Substitutions in a minibinder against a DUF2591 domain-containing protein

The target is a DUF2591 domain-containing protein from Alteromonadales.

Target sequence: MKTINVETRNLNSNAIDWAIATIKGFPIKYDPMGFKTGTQAGFWIWDEAINGKMLLIGENYSPSTSWTDGGVIIENEGISLIKFDGWIAKTVDGIEAVGETPLVAAMRAYIVTNLGESTEVPEYLL

Starting binder sequence: MSPLERRLRRWYRRWRRWKDREARIKADPNATDADRRALKAMADNLEREVAANGDVDDLALYIKRQ

Folding the sequences together gives this model.
């Protein structure tokens, strides 16, 4: 699997969602051709050992676009949001990030806090 | 056309064939466990051949772009 270092502030939503799933330590499976899942190619949160739920990253697990997924992170981490042209997110440690939506801003701030201003992401997601 | 692009087109045609067969089996109320095993074998063989050529990542991107 090929990866590329990307500035965290430039991550698209799919890359954001993948990075957050990685930070959370979720069991991630890469299914580049859809053969493993028998449905859709992509990165999946899937615990095969317990026949658990399969969640497509970017669609069924999407903290950058779903308030259900992203709102829990905002609340648990204490991320502040300010409307200023776009959105500014600020962590309790003073890390700031911007985005077109509150979720994108907040999730970028969360990723900077955990992985830094450069994130290694799969080329597939870019 | 490059040798890589020629291989990717061949891989893609086999992948499309698999995808079409998968859809037919899923829609067929008379589909058997043997049908499902044959479908899995087809996928396993293609994946193995693509991986042996080092084409997994390139094929994944090719499929995504189609």
């Amino acid at each position: 699997m090929k990866t590329i270092n990307v500035e965290t502030r430039n991550l698209n939503s799919n890359a954001i969602d993948w990075a957050i799933a990685t930070i959370k330590g979720f069991p991630i499976k890469y299914d580049p051709m859809g053969f493993k899942t028998g449905t859709q190619a992509g990165f999946w949160i899937w615990d095969e050992a317990i026949n658990g739920k399969m969640l497509l990253i970017g669609e069924n697990y999407s903290p950058s676009t779903s308030w259900t997924d992203g709102g829990v992170i905002i609340e648990n981490e204490g991320i502040s949001l300010i409307k200023f042209d776009g959105w500014i997110a600020k962590t309790v440690d003073g890390i700031e990030a911007v985005g077109e939506t509150p979720l994108v801003a907040a999730m970028r701030a969360y990723i900077v806090t955990n992985l830094g201003e450069s994130t290694e992401v799969p080329e597939y997601l870019l | 056309m490059s040798p890589l692009e020629r291989r990717l087109r061949r891989w893609y045609r086999r992948w499309r064939r698999w995808k079409d067969r998968e859809a037919r089996i899923k829609a067929d109320p008379n589909a058997t466990d043997a049908d499902r095993r044959a479908l899995k074998a087809m996928a396993d063989n293609l994946e193995r051949e693509v991986a042996a050529n080092g084409d997994v990542d390139d094929l994944a991107l090719y499929i995504k772009r189609q």

All structures and effects on binding described here are computed predictions, not laboratory measurements.

The first candidate is p.Trp11Tyr + p.Lys19Arg + p.Glu22Asn. In the starting binder's first helix, Trp11 makes no steady target contact, Lys19 hydrogen-bonds to the backbone of target Thr39, and Glu22 grazes target Gly38 and Thr39. Do these substitutions hurt binding?

Prediction: No, they help, and this becomes the working design. Binder Asn22 hydrogen-bonds to the backbone of target Gly38, while Tyr11 and Arg19 have no lasting contact, and binder Asp57 loses its bond to the backbone of target Lys2. An amide can donate a hydrogen bond where a carboxylate cannot, which may explain the gain, but no substitution is tested alone.

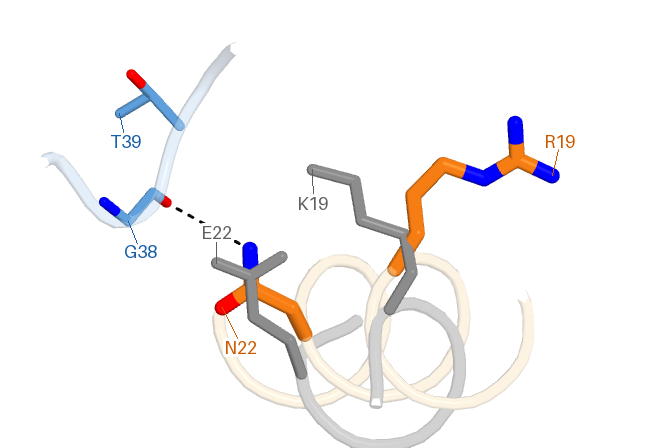
The p.Glu22Asn and p.Lys19Arg sites near target Gly38 and Thr39, with old side chains gray, new ones orange and target residues blue. These views use one predicted model apiece and draw its polar contacts as dashes; the text goes by what most predictions agree on, which may be fewer bonds.

Binder Trp18 rests on target Phe35, and binder Ala60, in the third helix, sits against target Pro32 and Tyr124. Is p.Trp18Tyr + p.Ala60Arg expected to increase affinity?

Prediction: No, a large decrease is expected. The binder cannot be placed reliably. Arginine may crowd the space alanine occupies, or the smaller ring may cover target Phe35 less well.

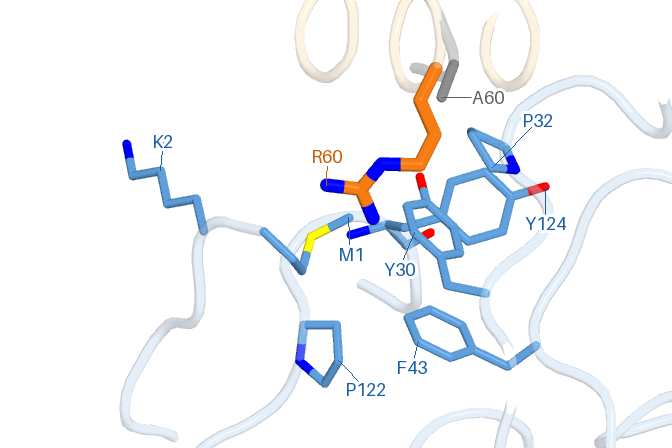
The p.Ala60Arg substitution, overlaid on the earlier design's pose, near target Tyr30, Pro32 and Tyr124.

Binder Trp15 hydrogen-bonds to the backbone of target Met33 and leans on target Phe35, while binder Leu61 lies against target Glu123 and Tyr124. Is the p.Trp15Tyr + p.Leu61Arg candidate worse at binding than the working design?

Prediction: Yes, it is far worse. No dependable complex emerges. Tyrosine may fail to reproduce the indole's hydrogen bond, and arginine puts charge at a nonpolar contact; either could be responsible.

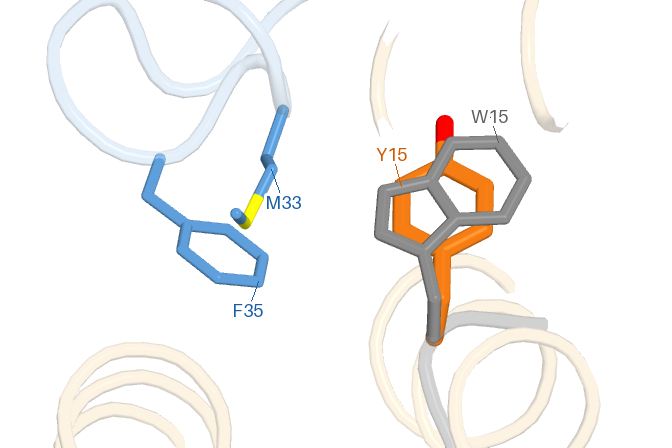
The p.Trp15Tyr substitution beside target Met33 and Phe35.

Binder Asp20 and Asn45, in the first and second helices, have no steady contact with the target. So if I introduce p.Asp20Asn + p.Asn45Asp, does binding go down?

Prediction: No, it goes up, and both substitutions join the working design. Neither new residue engages the target, so the contacts do not explain the gain.

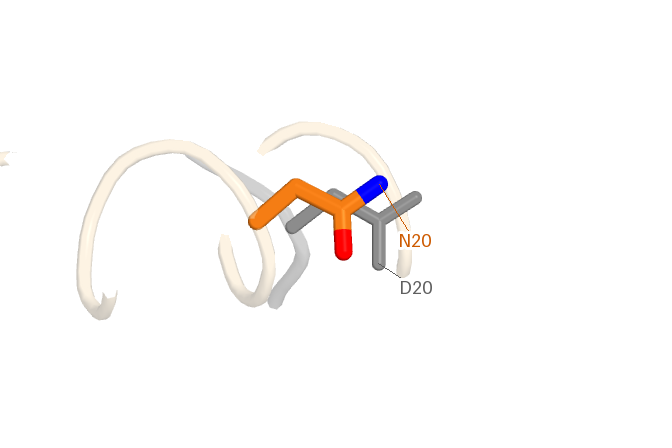
The p.Asp20Asn site, with no target residue close enough to draw.

Binder Ala60 meets target Pro32 and Tyr124 with just a methyl side chain. Does p.Ala60Leu hurt binding?

Prediction: Yes, severely. The binder's placement becomes uncertain. Leucine is also nonpolar, so its extra bulk against the two target rings is the likely problem.

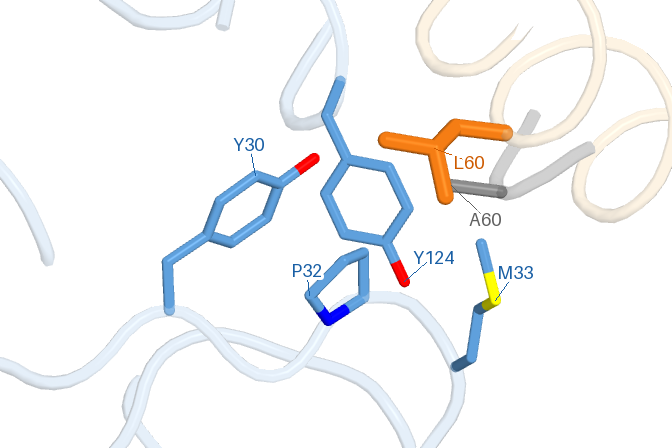
The p.Ala60Leu substitution among target Tyr30, Pro32, Met33 and Tyr124.

In the binder's third helix, Leu61 contacts target Glu123 and Tyr124. Is p.Leu61Phe expected to increase affinity?

Prediction: No, a steep decrease is expected. Phenylalanine touches the same target residues, so the contacts alone do not account for it. Perhaps a rigid, flat ring fits this surface less well than branched leucine.

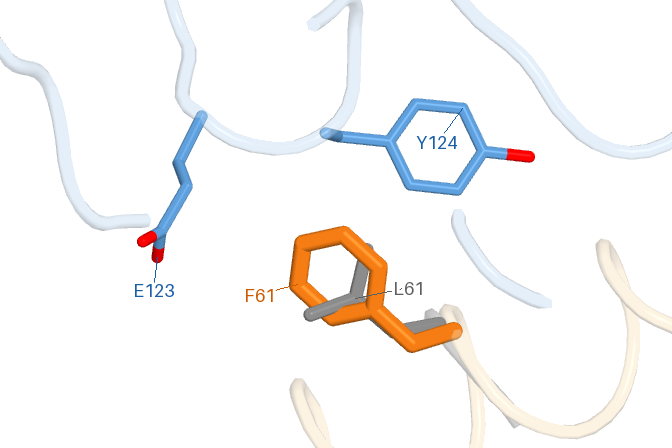
The p.Leu61Phe substitution beside target Glu123 and Tyr124.

Binder Leu46, in the second helix, touches target Phe35, and binder Ala60 adjoins target Pro32 and Tyr124. Does p.Leu46Phe + p.Ala60Phe bind worse than the working design?

Prediction: Yes, much worse. There is no trustworthy binding arrangement. Crowding at binder position 60 would agree with the leucine result, though the ring added at 46 may contribute.

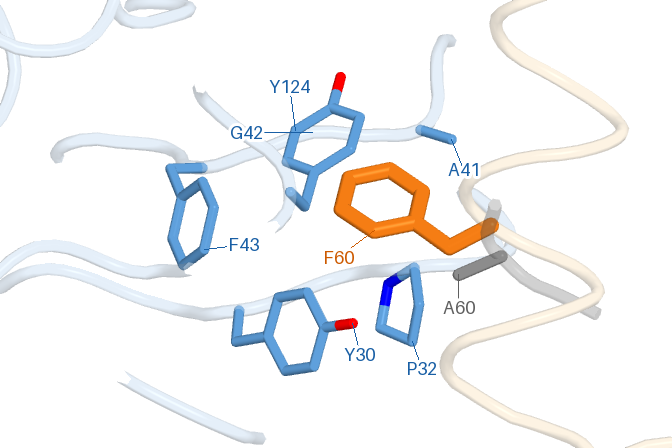
The p.Ala60Phe substitution near target Tyr30, Pro32, Phe43 and Tyr124.

Binder Ile63, late in the third helix, only brushes target Met33. If I introduce p.Ile63Asn, does binding go down?

Prediction: No, it rises, and the working design takes on Asn63. The new residue still only skims target Met33, but binder Trp15 now presses against that methionine. Removing a bulky hydrophobic group from the edge may let the neighboring surfaces settle together.

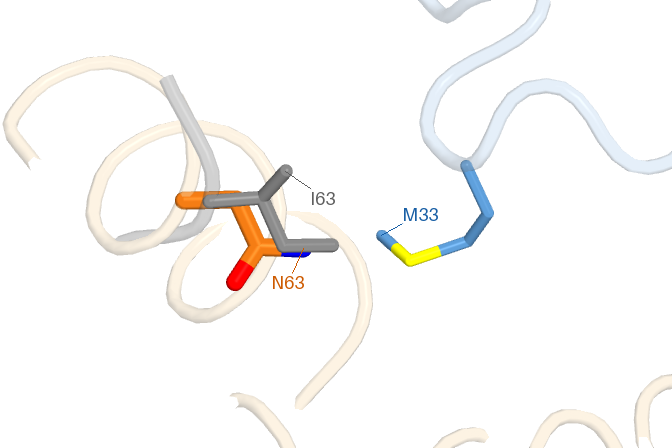
The p.Ile63Asn substitution beside target Met33.

Valine would add two methyl groups where binder Ala60 meets target Pro32 and Tyr124. Does p.Ala60Val hurt binding?

Prediction: Yes, it hurts greatly. The complex is no longer well defined. Even modest growth seems too much here, and valine also favors helices less than alanine does.

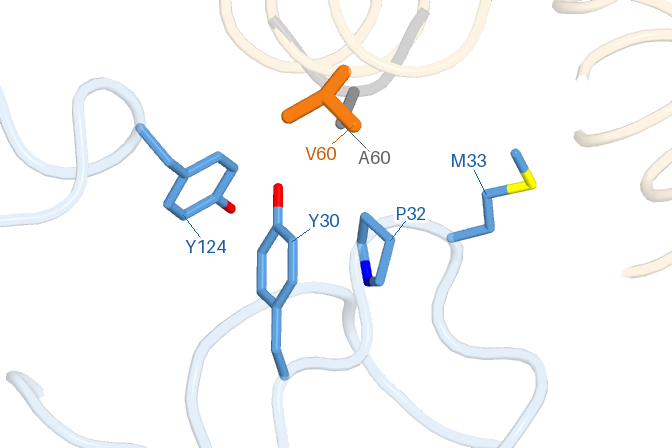
The p.Ala60Val substitution among target Tyr30, Pro32, Met33 and Tyr124.

Binder Lys26 hydrogen-bonds to the backbone of target Gly38, and binder Ala43 touches target Phe35. Binder Lys64 lies along target Tyr124 and hydrogen-bonds to its backbone. Is p.Lys26Arg + p.Ala43Phe + p.Lys64Ile expected to raise affinity?

Prediction: No, a large fall is expected. The binder finds no reliable position. Isoleucine cannot supply lysine's side-chain hydrogen bond, and phenylalanine may crowd target Phe35, but the effects cannot be separated.

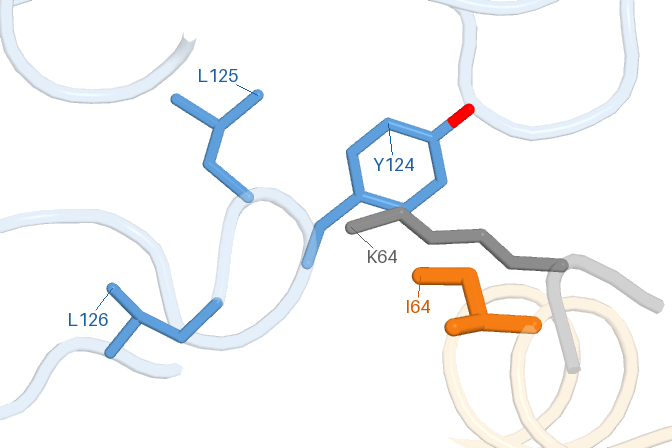
The p.Lys64Ile substitution near target Tyr124, Leu125 and Leu126.

Binder Leu59, in the third helix, nestles against target Met33. Is the p.Leu59Ala candidate worse at binding than the working design?

Prediction: Yes, it is far worse. How the chains meet becomes unclear. Alanine is probably too short to maintain the hydrophobic contact with methionine.

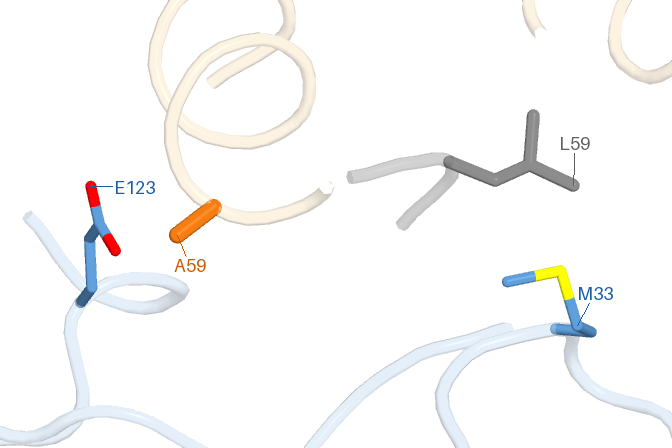
The p.Leu59Ala substitution, overlaid on the earlier design's pose, with target Met33 and Glu123.

Binder Asn63 makes only glancing contact with target Met33. So if I introduce p.Asn63Glu, does binding go down?

Prediction: Yes, it drops sharply. No convincing complex is modelled. Since both isoleucine and asparagine are accommodated, negative charge beside this nonpolar part of the target is a plausible cause.

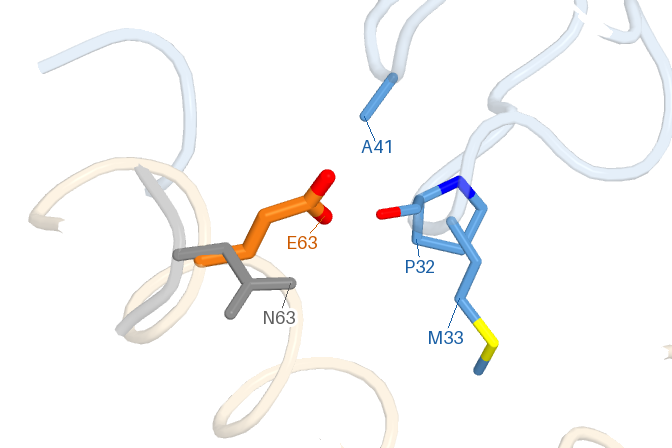
The p.Asn63Glu substitution near target Pro32, Met33 and Ala41.

Binder Glu47 rests on target Phe35, binder Asp57 touches target Met1, and binder Lys64 bonds to target Tyr124. Does p.Glu47Lys + p.Asp57Ser + p.Lys64His hurt binding?

Prediction: Yes, badly. The binder's position is left in doubt. The charge reversal at 47, the smaller side chain at 57 or histidine's shorter reach could each matter.

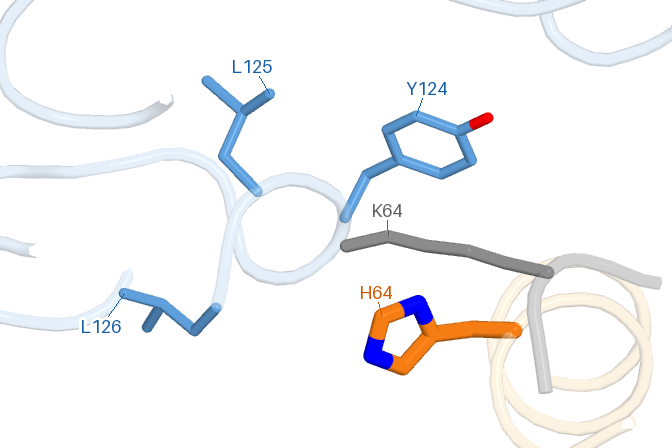
The p.Lys64His substitution, overlaid on the earlier design's pose, near target Tyr124, Leu125 and Leu126.

Binder Trp18 now covers target Gly34 and Phe35, binder Leu61 meets target Glu123 and Tyr124, and binder Asn63 grazes target Met33. Should p.Trp18Leu + p.Leu61Ala + p.Asn63Met increase affinity?

Prediction: No, a major decrease is expected. The new contacts cannot be assigned reliably. Shrinking two interface side chains probably sacrifices buried surface, though methionine's share is unknown.

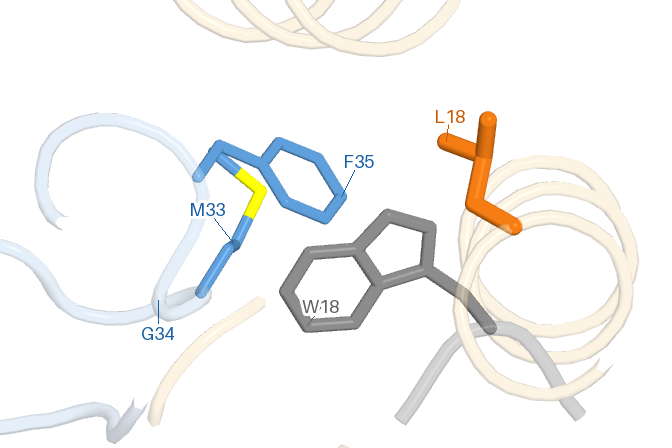
The p.Trp18Leu substitution beside target Met33, Gly34 and Phe35.

Binder Lys26 and Lys64 bond to the target backbone at Gly38 and Tyr124 respectively, while binder Ala43 abuts target Phe35. Does p.Lys26Thr + p.Ala43Val + p.Lys64Leu bind worse than the working design?

Prediction: Yes, by a wide margin. No clear binding mode appears. Removing both long hydrogen-bond donors may be costly, as may a branched valine in the second helix.

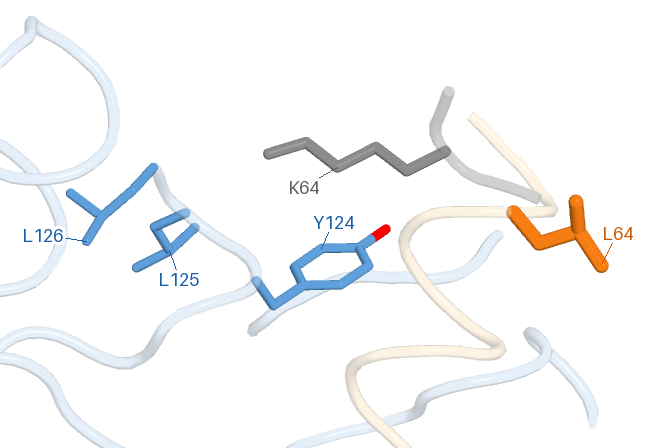
The p.Lys64Leu substitution, overlaid on the earlier design's pose, near target Tyr124, Leu125 and Leu126.

Binder Leu61 offers an aliphatic surface to target Glu123 and Tyr124. If I introduce p.Leu61Tyr, does binding go down?

Prediction: Yes, it falls steeply. The binder cannot be positioned with confidence. Together with the phenylalanine result, this suggests that aromatic rings have an unsuitable shape for this spot on the target helix.

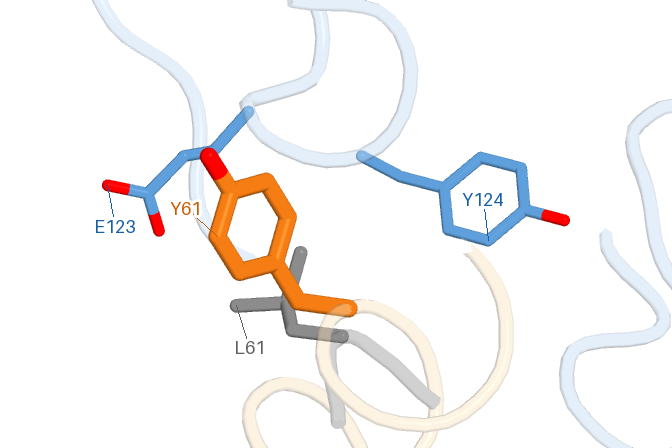
The p.Leu61Tyr substitution beside target Glu123 and Tyr124.

Binder Trp15 engages target Met33 and Phe35, binder Asn22 bonds to target Gly38, and binder Ala60 touches target Pro32 and Tyr124. Does p.Trp15Tyr + p.Asn22Arg + p.Ala60Pro hurt binding?

Prediction: Yes, severely. The modelled complex is unreliable. Proline may distort the third helix, and the other substitutions may each break a hydrogen bond to the target backbone.

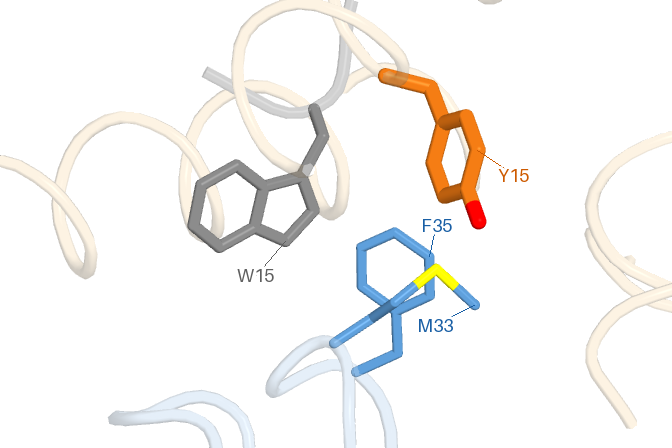
The p.Trp15Tyr site with target Met33 and Phe35.

Binder Ala43, Val56 and Lys64 lie against target Phe35, Pro32 and Tyr124 respectively. Is p.Ala43Ile + p.Val56Leu + p.Lys64Tyr expected to increase affinity?

Prediction: No, a large decrease is expected. The chains have no well-supported arrangement. All three side chains grow, so crowding is plausible, as is loss of lysine's hydrogen bond.

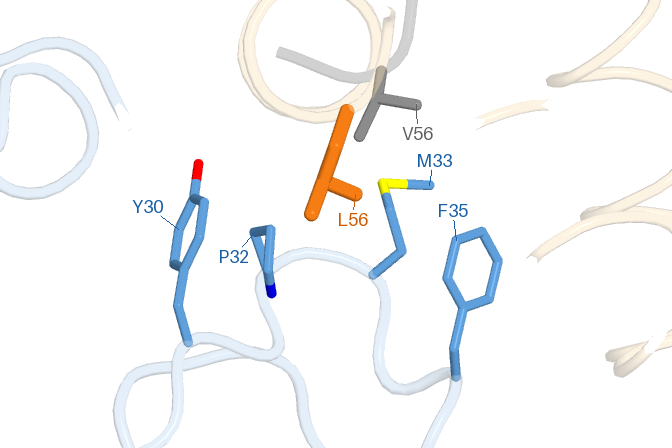
The p.Val56Leu substitution among target Tyr30, Pro32, Met33 and Phe35.

Binder Lys64 provides both packing and a hydrogen bond at target Tyr124. So if I introduce p.Lys64Gly, does binding go down?

Prediction: Yes, it drops greatly. The binder's placement is again uncertain. Glycine removes the side chain and may loosen the helix. Every candidate replacing this lysine fares poorly, which suggests that its contacts matter.

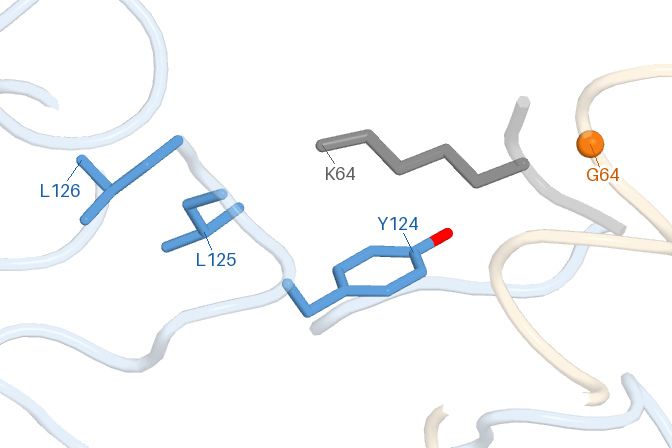
The p.Lys64Gly substitution near target Tyr124, Leu125 and Leu126.

The best design overall carries p.Trp11Tyr + p.Lys19Arg + p.Asp20Asn + p.Glu22Asn + p.Asn45Asp + p.Ile63Asn. It is predicted to bind far better than the start, with a confidently modelled interface.

Final binder sequence: MSPLERRLRRYYRRWRRWRNRNARIKADPNATDADRRALKAMADDLEREVAANGDVDDLALYNKRQ

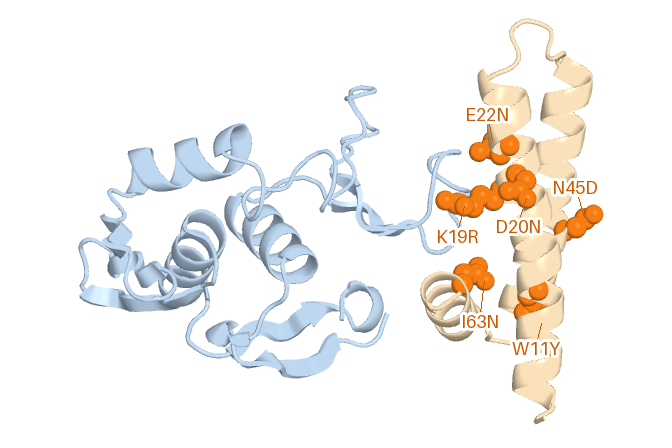
The whole final complex, with the target pale blue, the binder pale orange and side chains that differ from the start as orange spheres.

The predictions favor a binder that closely covers the target loop from Pro32 to Phe35 and the target helix at Glu123 and Tyr124. Single substitutions give the clearest guidance on the binder's side: keep small Ala60 against target Pro32 and Tyr124, hydrophobic Leu59 on target Met33, aliphatic Leu61 on the target helix, and long, hydrogen-bonding Lys64 at target Tyr124.

Other preferences rest on modelled contacts and combined substitutions. The binder's large aromatic Trp15 and Trp18 cover the loop, assisted by its Ala43, Glu47 and Val56, while its Asp57 touches target Met1. Hydrogen-bond donors at binder positions 22 and 26 suit the backbone of target Gly38.

The predicted gains come from substitutions at the edge of the interface or away from it. Within the binder's third helix, the predictions argue against shortening Leu59, enlarging Ala60, placing an aromatic ring at 61, putting glutamate at 63 or giving up Lys64.